# Designing a minibinder for a DUF924 domain-containing protein

Our target is the DUF924 domain-containing protein from Hyphomonadaceae: MYTDNAAIGRDLIEKKRSTRPLQTPGDVLNFWFDDAASDPEKLEGRNQLWWSGDEEIDRLVATRGVTLLARLASGLAQDWAKRGAAERLAAIVAIDQFTRNIFRDTEFAFENDALALKLCKDGLLKEEDKVLAPVKRWFFYLPLMHSENLADQDRCVELFENLLEDTDDAYYSTIKNALEFAIKHRDVIQKYGRFPHRNAVLERKSTPAELDYLAQPGAGF

Our starting binder is: MKGLIKVALKIAKEIVESEDPEKMFMMIDGIQVILDAAKDDDDPETKKLAEELEEELEEFIEKQKKK

Modelled complex:
Amino acid sequence: MYTDNAAIGRDLIEKKRSTRPLQTPGDVLNFWFDDAASDPEKLEGRNQLWWSGDEEIDRLVATRGVTLLARLASGLAQDWAKRGAAERLAAIVAIDQFTRNIFRDTEFAFENDALALKLCKDGLLKEEDKVLAPVKRWFFYLPLMHSENLADQDRCVELFENLLEDTDDAYYSTIKNALEFAIKHRDVIQKYGRFPHRNAVLERKSTPAELDYLAQPGAGF
Amino acid sequence: MKGLIKVALKIAKEIVESEDPEKMFMMIDGIQVILDAAKDDDDPETKKLAEELEEELEEFIEKQKKK
């Protein structure tokens, strides 16, 4: 890295902004998606944010998002959802995803799922998913994928099938992979009626069949 | 919401302890929501964290008035 004074100054400003608390729907969407919804070359960098399980990323999400998450869970999410599809998506991302980053490996990771699911279902009634770019529609549907209700799982798979049909070549493989995960989630709910990998943190006793599942490589996705 | 409130309190305390006025101004409403939610929590650790956060917030506000 070169060391001229203007570059050092810009770097210090960027570090301060990178830890700035998130406040608005736009802040959430810019943080979570950056340009990945419109520039497929940005997807790889976002996949690290979204799926890595990295402790440093979880801490970043907590630092930037915990106070906003508390406000959203206490009523602000419904206010955002009234504004439109993008604002509803921002609420869904914070409620569904930030909760999982912040409370990873605890019972509280799933605590906001009912709210996220309601936000998703209400938006589907208004067809708000259909105005979003494919990567954003993907996250709009995740609350259904996280549901332990088979009808929600069936609907999730159907919505991802429809999304894949609407997705151009640049995002096709990404959305196809998302559909494959949706199908895997549904298969687990169809077989066990719940996600066995949650049993330990939820203090739910596993059945013998669930223990056999949990012993398999890749259980819990 | 008990686990969420406790973790939110710990992170809010870190933000207040940073003594960055710009962050505090931006987050004060969210911190107040967390404190309000903690009032209904029976967990002793949560109550202790909430009391500490309130005290630290008041001290910060007093510092800003003296500038």

All structures and binding effects here are model predictions, so experiments might show something different.

## Binder helices 1 and 2

We begin with Asp29Asn, in the binder's second helix. When this mutation is applied, contact with the target should weaken. It removes a negative charge while keeping nearly the same shape. Neither this candidate nor the starting design can be placed reliably on the target, so we have no contacts to explain the drop. The start remains the current lead.

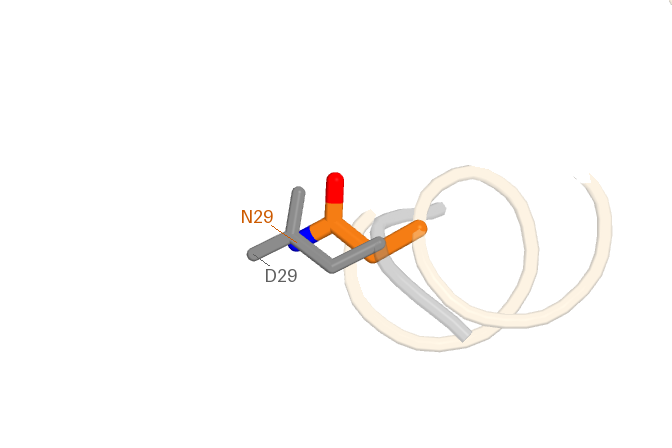
Asp29Asn, with the old binder laid onto the new pose, the old side chain gray and the new one orange; target residues, blue in close-ups, are too distant to be drawn here. The close-ups each come from a single predicted structure, whose polar contacts are dashed; the text counts only contacts that most of the models share.

Next we pair Ala8Ile in helix 1 with Glu22Tyr in helix 2; predicted binding is diminished. Both side chains grow, and one loses its charge. The binder still has no dependable position, so the cause is unclear, and neither mutation is kept.

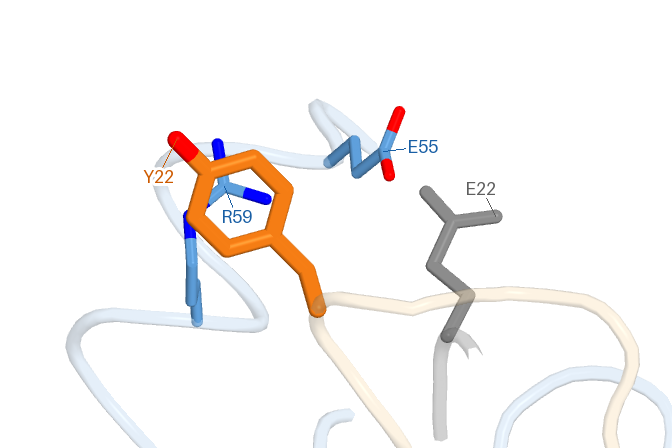
Glu22Tyr near target Glu55 and Arg59, with the old binder laid onto the new pose.

Under Leu4Pro and Asp29Leu, one in each helix, binding to the target is predicted to be impaired. Proline cannot donate a backbone hydrogen bond and may disturb the start of helix 1, while leucine replaces a charge with hydrocarbon. Without a trustworthy complex, that is only general chemistry. We stay with the start.

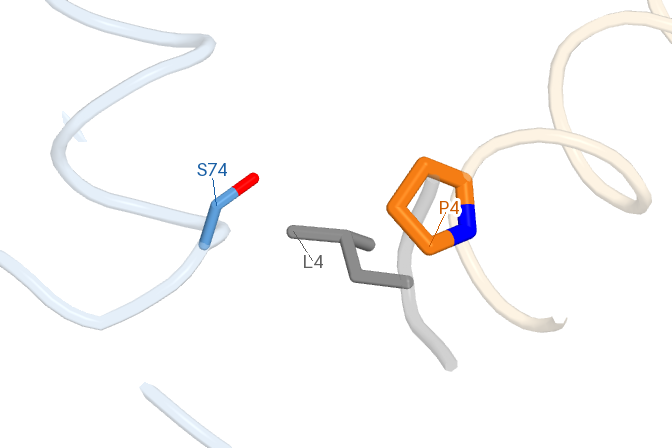
Leu4Pro near target Ser74, with the old binder laid onto the new pose.

## The binder's nonpolar side chains

When Leu4Pro is applied with Ile11Leu, both in helix 1, contact with the target should weaken. Again there is no settled binding mode to inspect. Proline has now appeared in two poorer candidates, but always with a partner, so we cannot single it out. We drop both mutations.

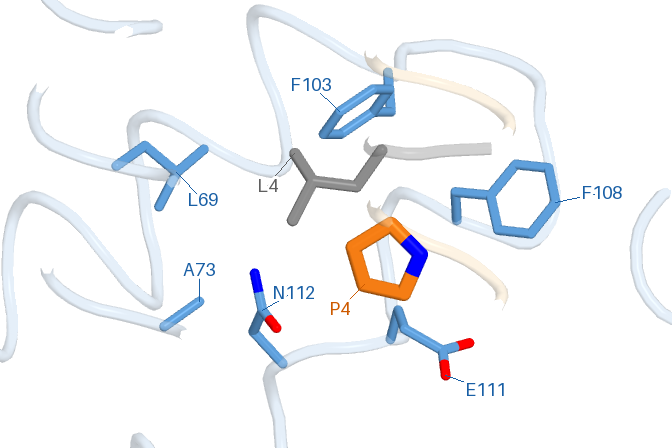
Leu4Pro among target Leu69, Ala73, Phe103, Phe108, Glu111 and Asn112.

Now we combine Ile11Leu with Ile34Val in helix 2; computed binding is diminished. These are conservative mutations, one moving a branch along the side chain and the other removing a carbon. Placement stays uncertain, leaving the loss unexplained, and the current lead stands.

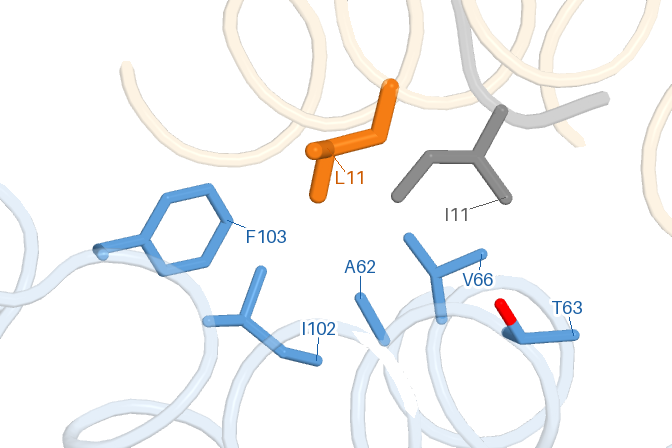
Ile11Leu beside target Ala62, Thr63, Val66, Ile102 and Phe103.

Under Gly3Val and Ile11Phe, both in helix 1, modelled binding is impaired. The candidate gains a branched side chain and an aromatic ring, yet this added hydrophobic bulk does not give it a definite place on the target. We keep neither.

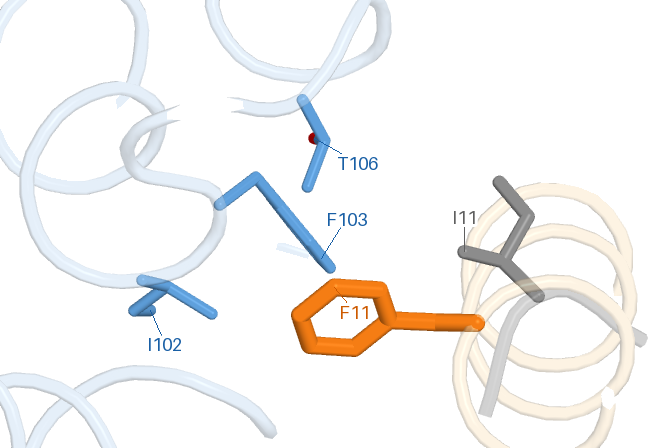
Ile11Phe near target Ile102, Phe103 and Thr106, with the old binder laid onto the new pose.

When Leu4Tyr in helix 1 and Val33Phe in helix 2 are applied, contact with the target should strengthen greatly. The old leucine and valine have no contacts we can trust, but now we have an interface to read. The binder's Tyr4 rests against target Leu69, Ala70 and Phe103 and hydrogen bonds to Asn112. Its Phe33 lies across target Ala70, Arg71 and Ser74.

So two rings, one from each helix, converge around the target's Ala70. Their broad faces plausibly cover nonpolar surface better than the smaller side chains can, and tyrosine also offers a polar tip. Because they arrive together, we cannot divide the credit. Both are carried forward in what is now the current lead.

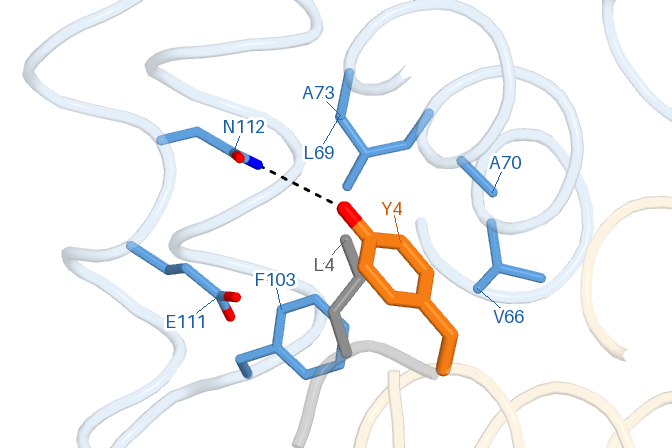
Leu4Tyr among target Val66, Leu69, Ala70, Ala73, Phe103, Glu111 and Asn112.

To that design we add Val7Arg in helix 1 and Ile34Val in helix 2; predicted binding is sharply diminished. In the current lead, binder Val7 nestles against target Val66, Ile102 and Phe103, and binder Ile34 meets target Thr67 and Ala70. The candidate loses its reliable placement. A long, charged arginine probably suits that oily patch poorly, though shortening residue 34 may also cost packing. We discard the pair.

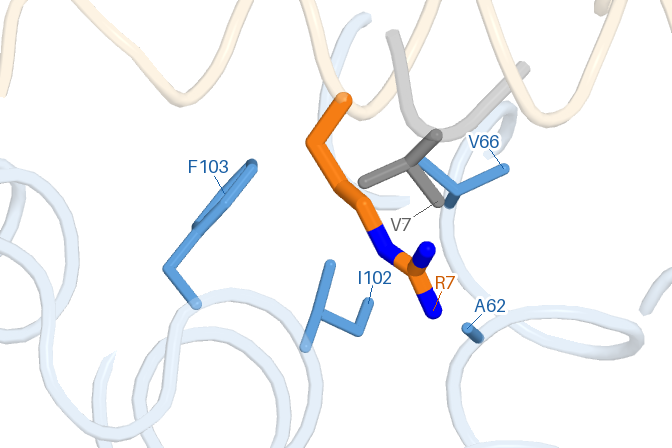
Val7Arg near target Ala62, Val66, Ile102 and Phe103, with the candidate laid onto the earlier design's pose.

## The first half of helix 2

Under Gly30His and Ile31Glu, binding to the target is predicted to be severely impaired. Before, both binder residues graze target Thr67, and Gly30 also brushes target Arg71. Afterward, His30 leans on target Pro21 and Gln23, and Glu31 hydrogen bonds to target Thr67. Binder Tyr4 and Met26 even add contacts with target Ala73 and Arg20, respectively.

But look at what is given up. Binder Ile11 loses its packing against target Val66, binder Asp20 its salt bridge with target Arg20, and binder Lys23 its hydrogen bond to target Thr19. Perhaps the new side chains shift how the helices sit, so that local gains come at a greater cost elsewhere. The current lead stays.

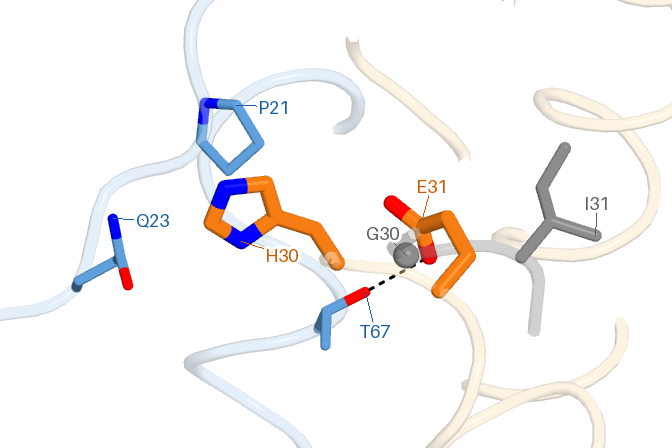
Gly30His and Ile31Glu with target Pro21, Gln23 and Thr67, the old binder laid onto the new pose.

When Met27Ile is applied along with Tyr4Thr in helix 1, contact with the target should weaken greatly. In the current lead, Met27 only skims target Thr67, whereas Tyr4 supplies both packing and a hydrogen bond. The candidate has no convincing docked position. Threonine keeps a hydroxyl but lacks the ring and its reach, making it the likelier culprit, although this pair cannot prove that. Neither mutation is kept.

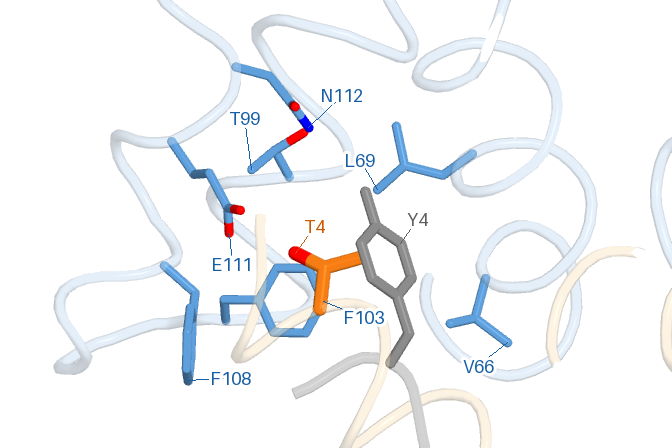
Tyr4Thr near target residues including Leu69, Phe103 and Asn112, with the candidate laid onto the earlier design's pose.

Our next candidate carries Met26Glu alone; predicted binding is enhanced. The methionine lies against target Pro21 and Gln23, while the glutamate instead forms a salt bridge with Arg20, in a target loop. Binder Glu22 also gains a salt bridge with target Lys16, binder Lys23 a hydrogen bond to the backbone of target Thr19, and binder Lys2 a contact with target Phe108.

In exchange, binder Ile11 loosens from target Ala62, Thr63 and Val66. A reasonable inference is that matching this positively charged stretch of the target is worth more than the packing surrendered. Glu26 joins Tyr4 and Phe33 in the current lead.

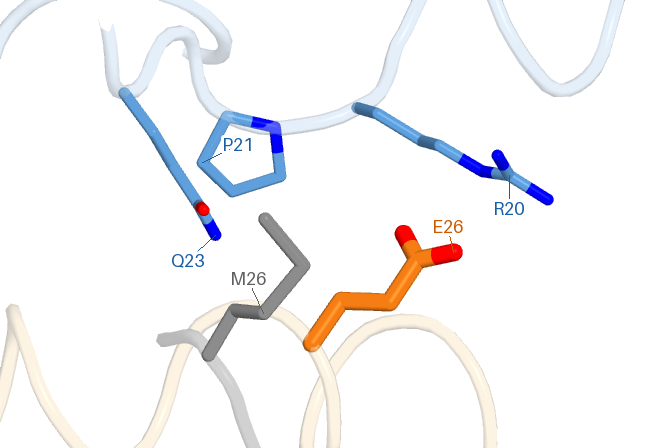
Met26Glu beside target Arg20, Pro21 and Gln23.

## The aromatic positions and their neighbours

Under Tyr4Glu, back in helix 1, computed binding is severely impaired. The ring that meets target Leu69, Ala70 and Phe103 is gone, and the binder no longer docks with any certainty. This single mutation shows that position 4 matters in its own right. Glutamate can accept hydrogen bonds, but burying its charge among nonpolar residues is probably expensive. We keep tyrosine.

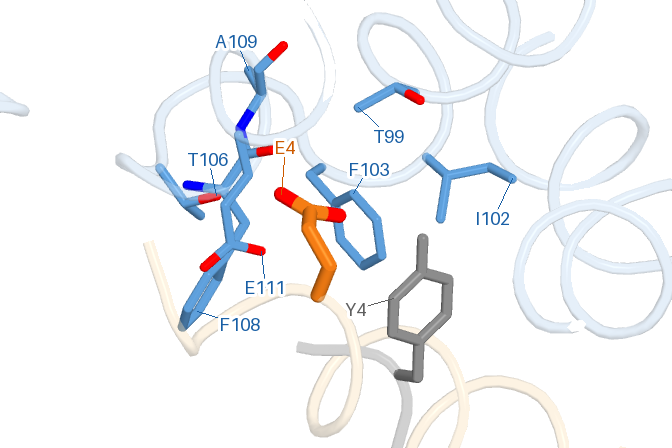
Tyr4Glu near target residues including Phe103, Phe108 and Glu111, with the candidate laid onto the earlier design's pose.

When Glu22Leu and Phe33Lys are applied in helix 2, contact with the target should weaken greatly. Leucine cannot keep the salt bridge to target Lys16 and finds no lasting partner, while neighbouring binder Lys23 loses its bond to the backbone of target Thr19. At position 33, lysine still touches target Arg71 but gives up Ala70 and Ser74, and it brings two positive charges together. Either mutation could account for the damage, and we take neither.

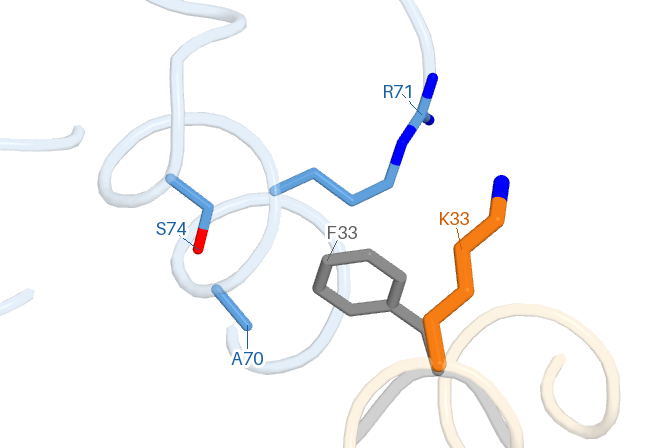
Phe33Lys beside target Ala70, Arg71 and Ser74.

Now consider Tyr4Met; modelled binding is sharply diminished. Methionine retains the contacts with target Leu69, Ala70 and Phe103 and adds Ala73, but the hydrogen bond to Asn112 disappears. Nearby, binder Lys2 leaves target Phe108, and binder Val7 leaves target Val66 and Ile102.

A new hydrogen bond from the backbone of binder Met1 to target Glu111 does not compensate, nor does renewed packing of binder Ile11 against target Val66. Hydrophobicity alone seems insufficient here: tyrosine's rigid ring and hydroxyl may also hold helix 1 in register. Tyrosine stays.

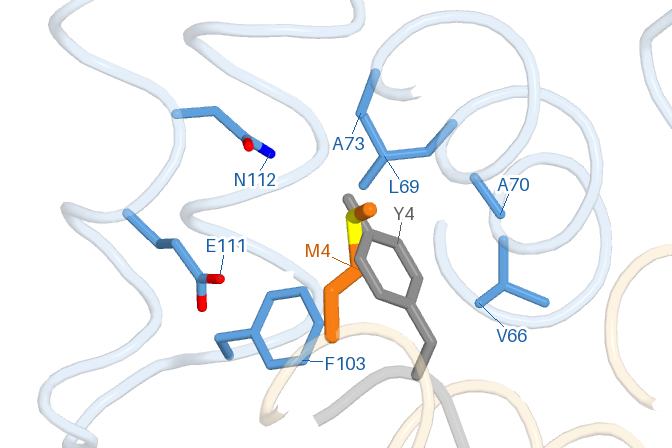
Tyr4Met among target Val66, Leu69, Ala70, Ala73, Phe103, Glu111 and Asn112.

Under Ile34Tyr, in helix 2, binding to the target is expected to be severely impaired. Isoleucine fits against target Thr67 and Ala70, whereas with tyrosine the complex becomes too uncertain to read. The ring may simply be too large for the space between the binder and this target helix. We retain Ile34.

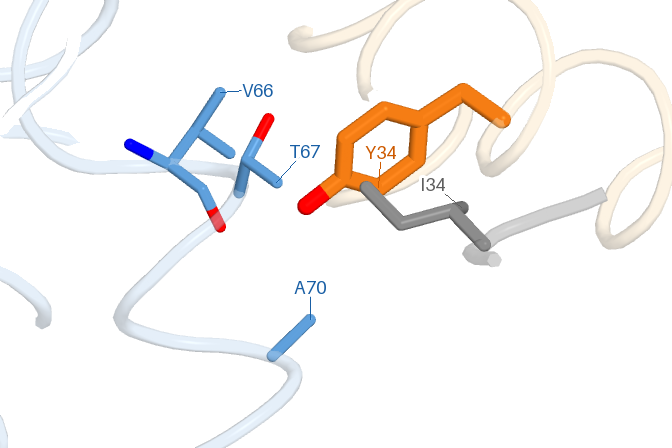
Ile34Tyr beside target Val66, Thr67 and Ala70.

When Lys2Ile and Ile11Ala are applied in helix 1, contact with the target should weaken greatly. Isoleucine at position 2 still meets target Phe108, as lysine does. Alanine at position 11 loses the light touch on target Ala62, Thr63 and Val66. Over in helix 2, binder Glu22 loses its salt bridge with target Lys16, and binder Lys23 its hydrogen bonding to target Thr19. Those distant losses suggest that the binder shifts, though we cannot say which mutation is responsible. Both are set aside.

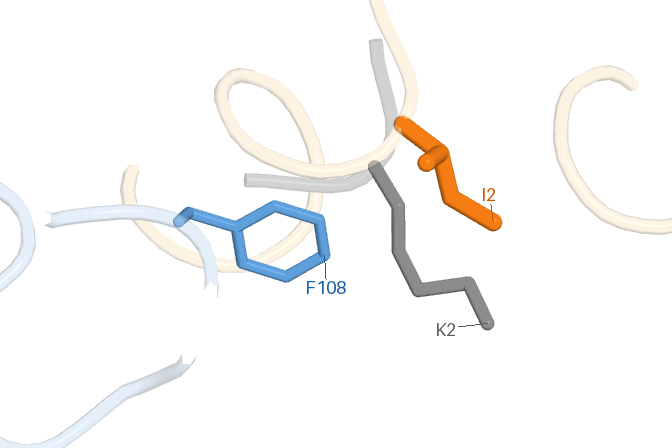
Lys2Ile beside target Phe108.

## The interface as a whole

Our best design carries Leu4Tyr, Met26Glu and Val33Phe. It is predicted to bind far better than the start, with a confidently modelled interface.

Its sequence is: MKGYIKVALKIAKEIVESEDPEKMFEMIDGIQFILDAAKDDDDPETKKLAEELEEELEEFIEKQKKK

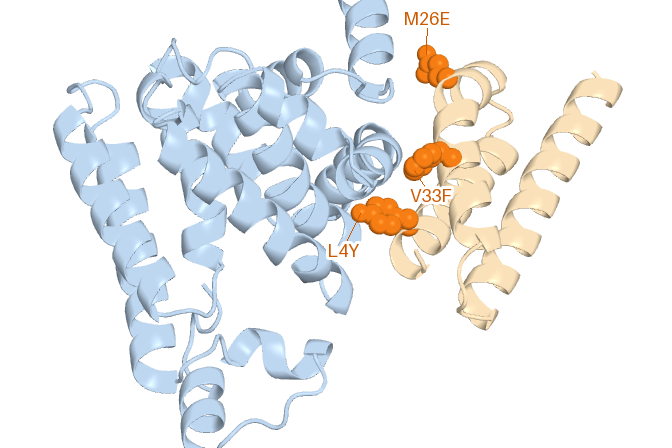
The whole final complex, with the target pale blue, the binder pale orange, and the side chains from Leu4Tyr, Met26Glu and Val33Phe as orange spheres.

So what does this target want? The predictions favor tyrosine at binder position 4, covering target Leu69, Ala70 and Phe103 while hydrogen bonding to Asn112. They favor pairing it with phenylalanine at 33, across target Ala70, Arg71 and Ser74, although that ring is never tested alone. Beside these sit compact hydrophobic residues: Val7 against target Val66, Ile102 and Phe103, and Ile34 against target Thr67 and Ala70.

Around that core, they favor complementary polar groups. Binder Glu22 and Glu26 pair with target Lys16 and Arg20, and binder Lys23 bonds to target Thr19. The final model also has binder Glu14 paired with target Arg59, binder Lys2 against target Phe108, and binder Met27 against target Pro21 and Thr63, though no candidate isolates their value.

The clearest things to avoid are glutamate or methionine at binder position 4 and tyrosine at 34. Paired mutations also caution against positive charge at 7 or 33, added bulk at 30 with an acid at 31, and losing either Ile11 or Glu22. Overall, the predictions favor two aromatic anchors, modest hydrophobic neighbours, and acidic side chains facing the target's Lys16 and Arg20.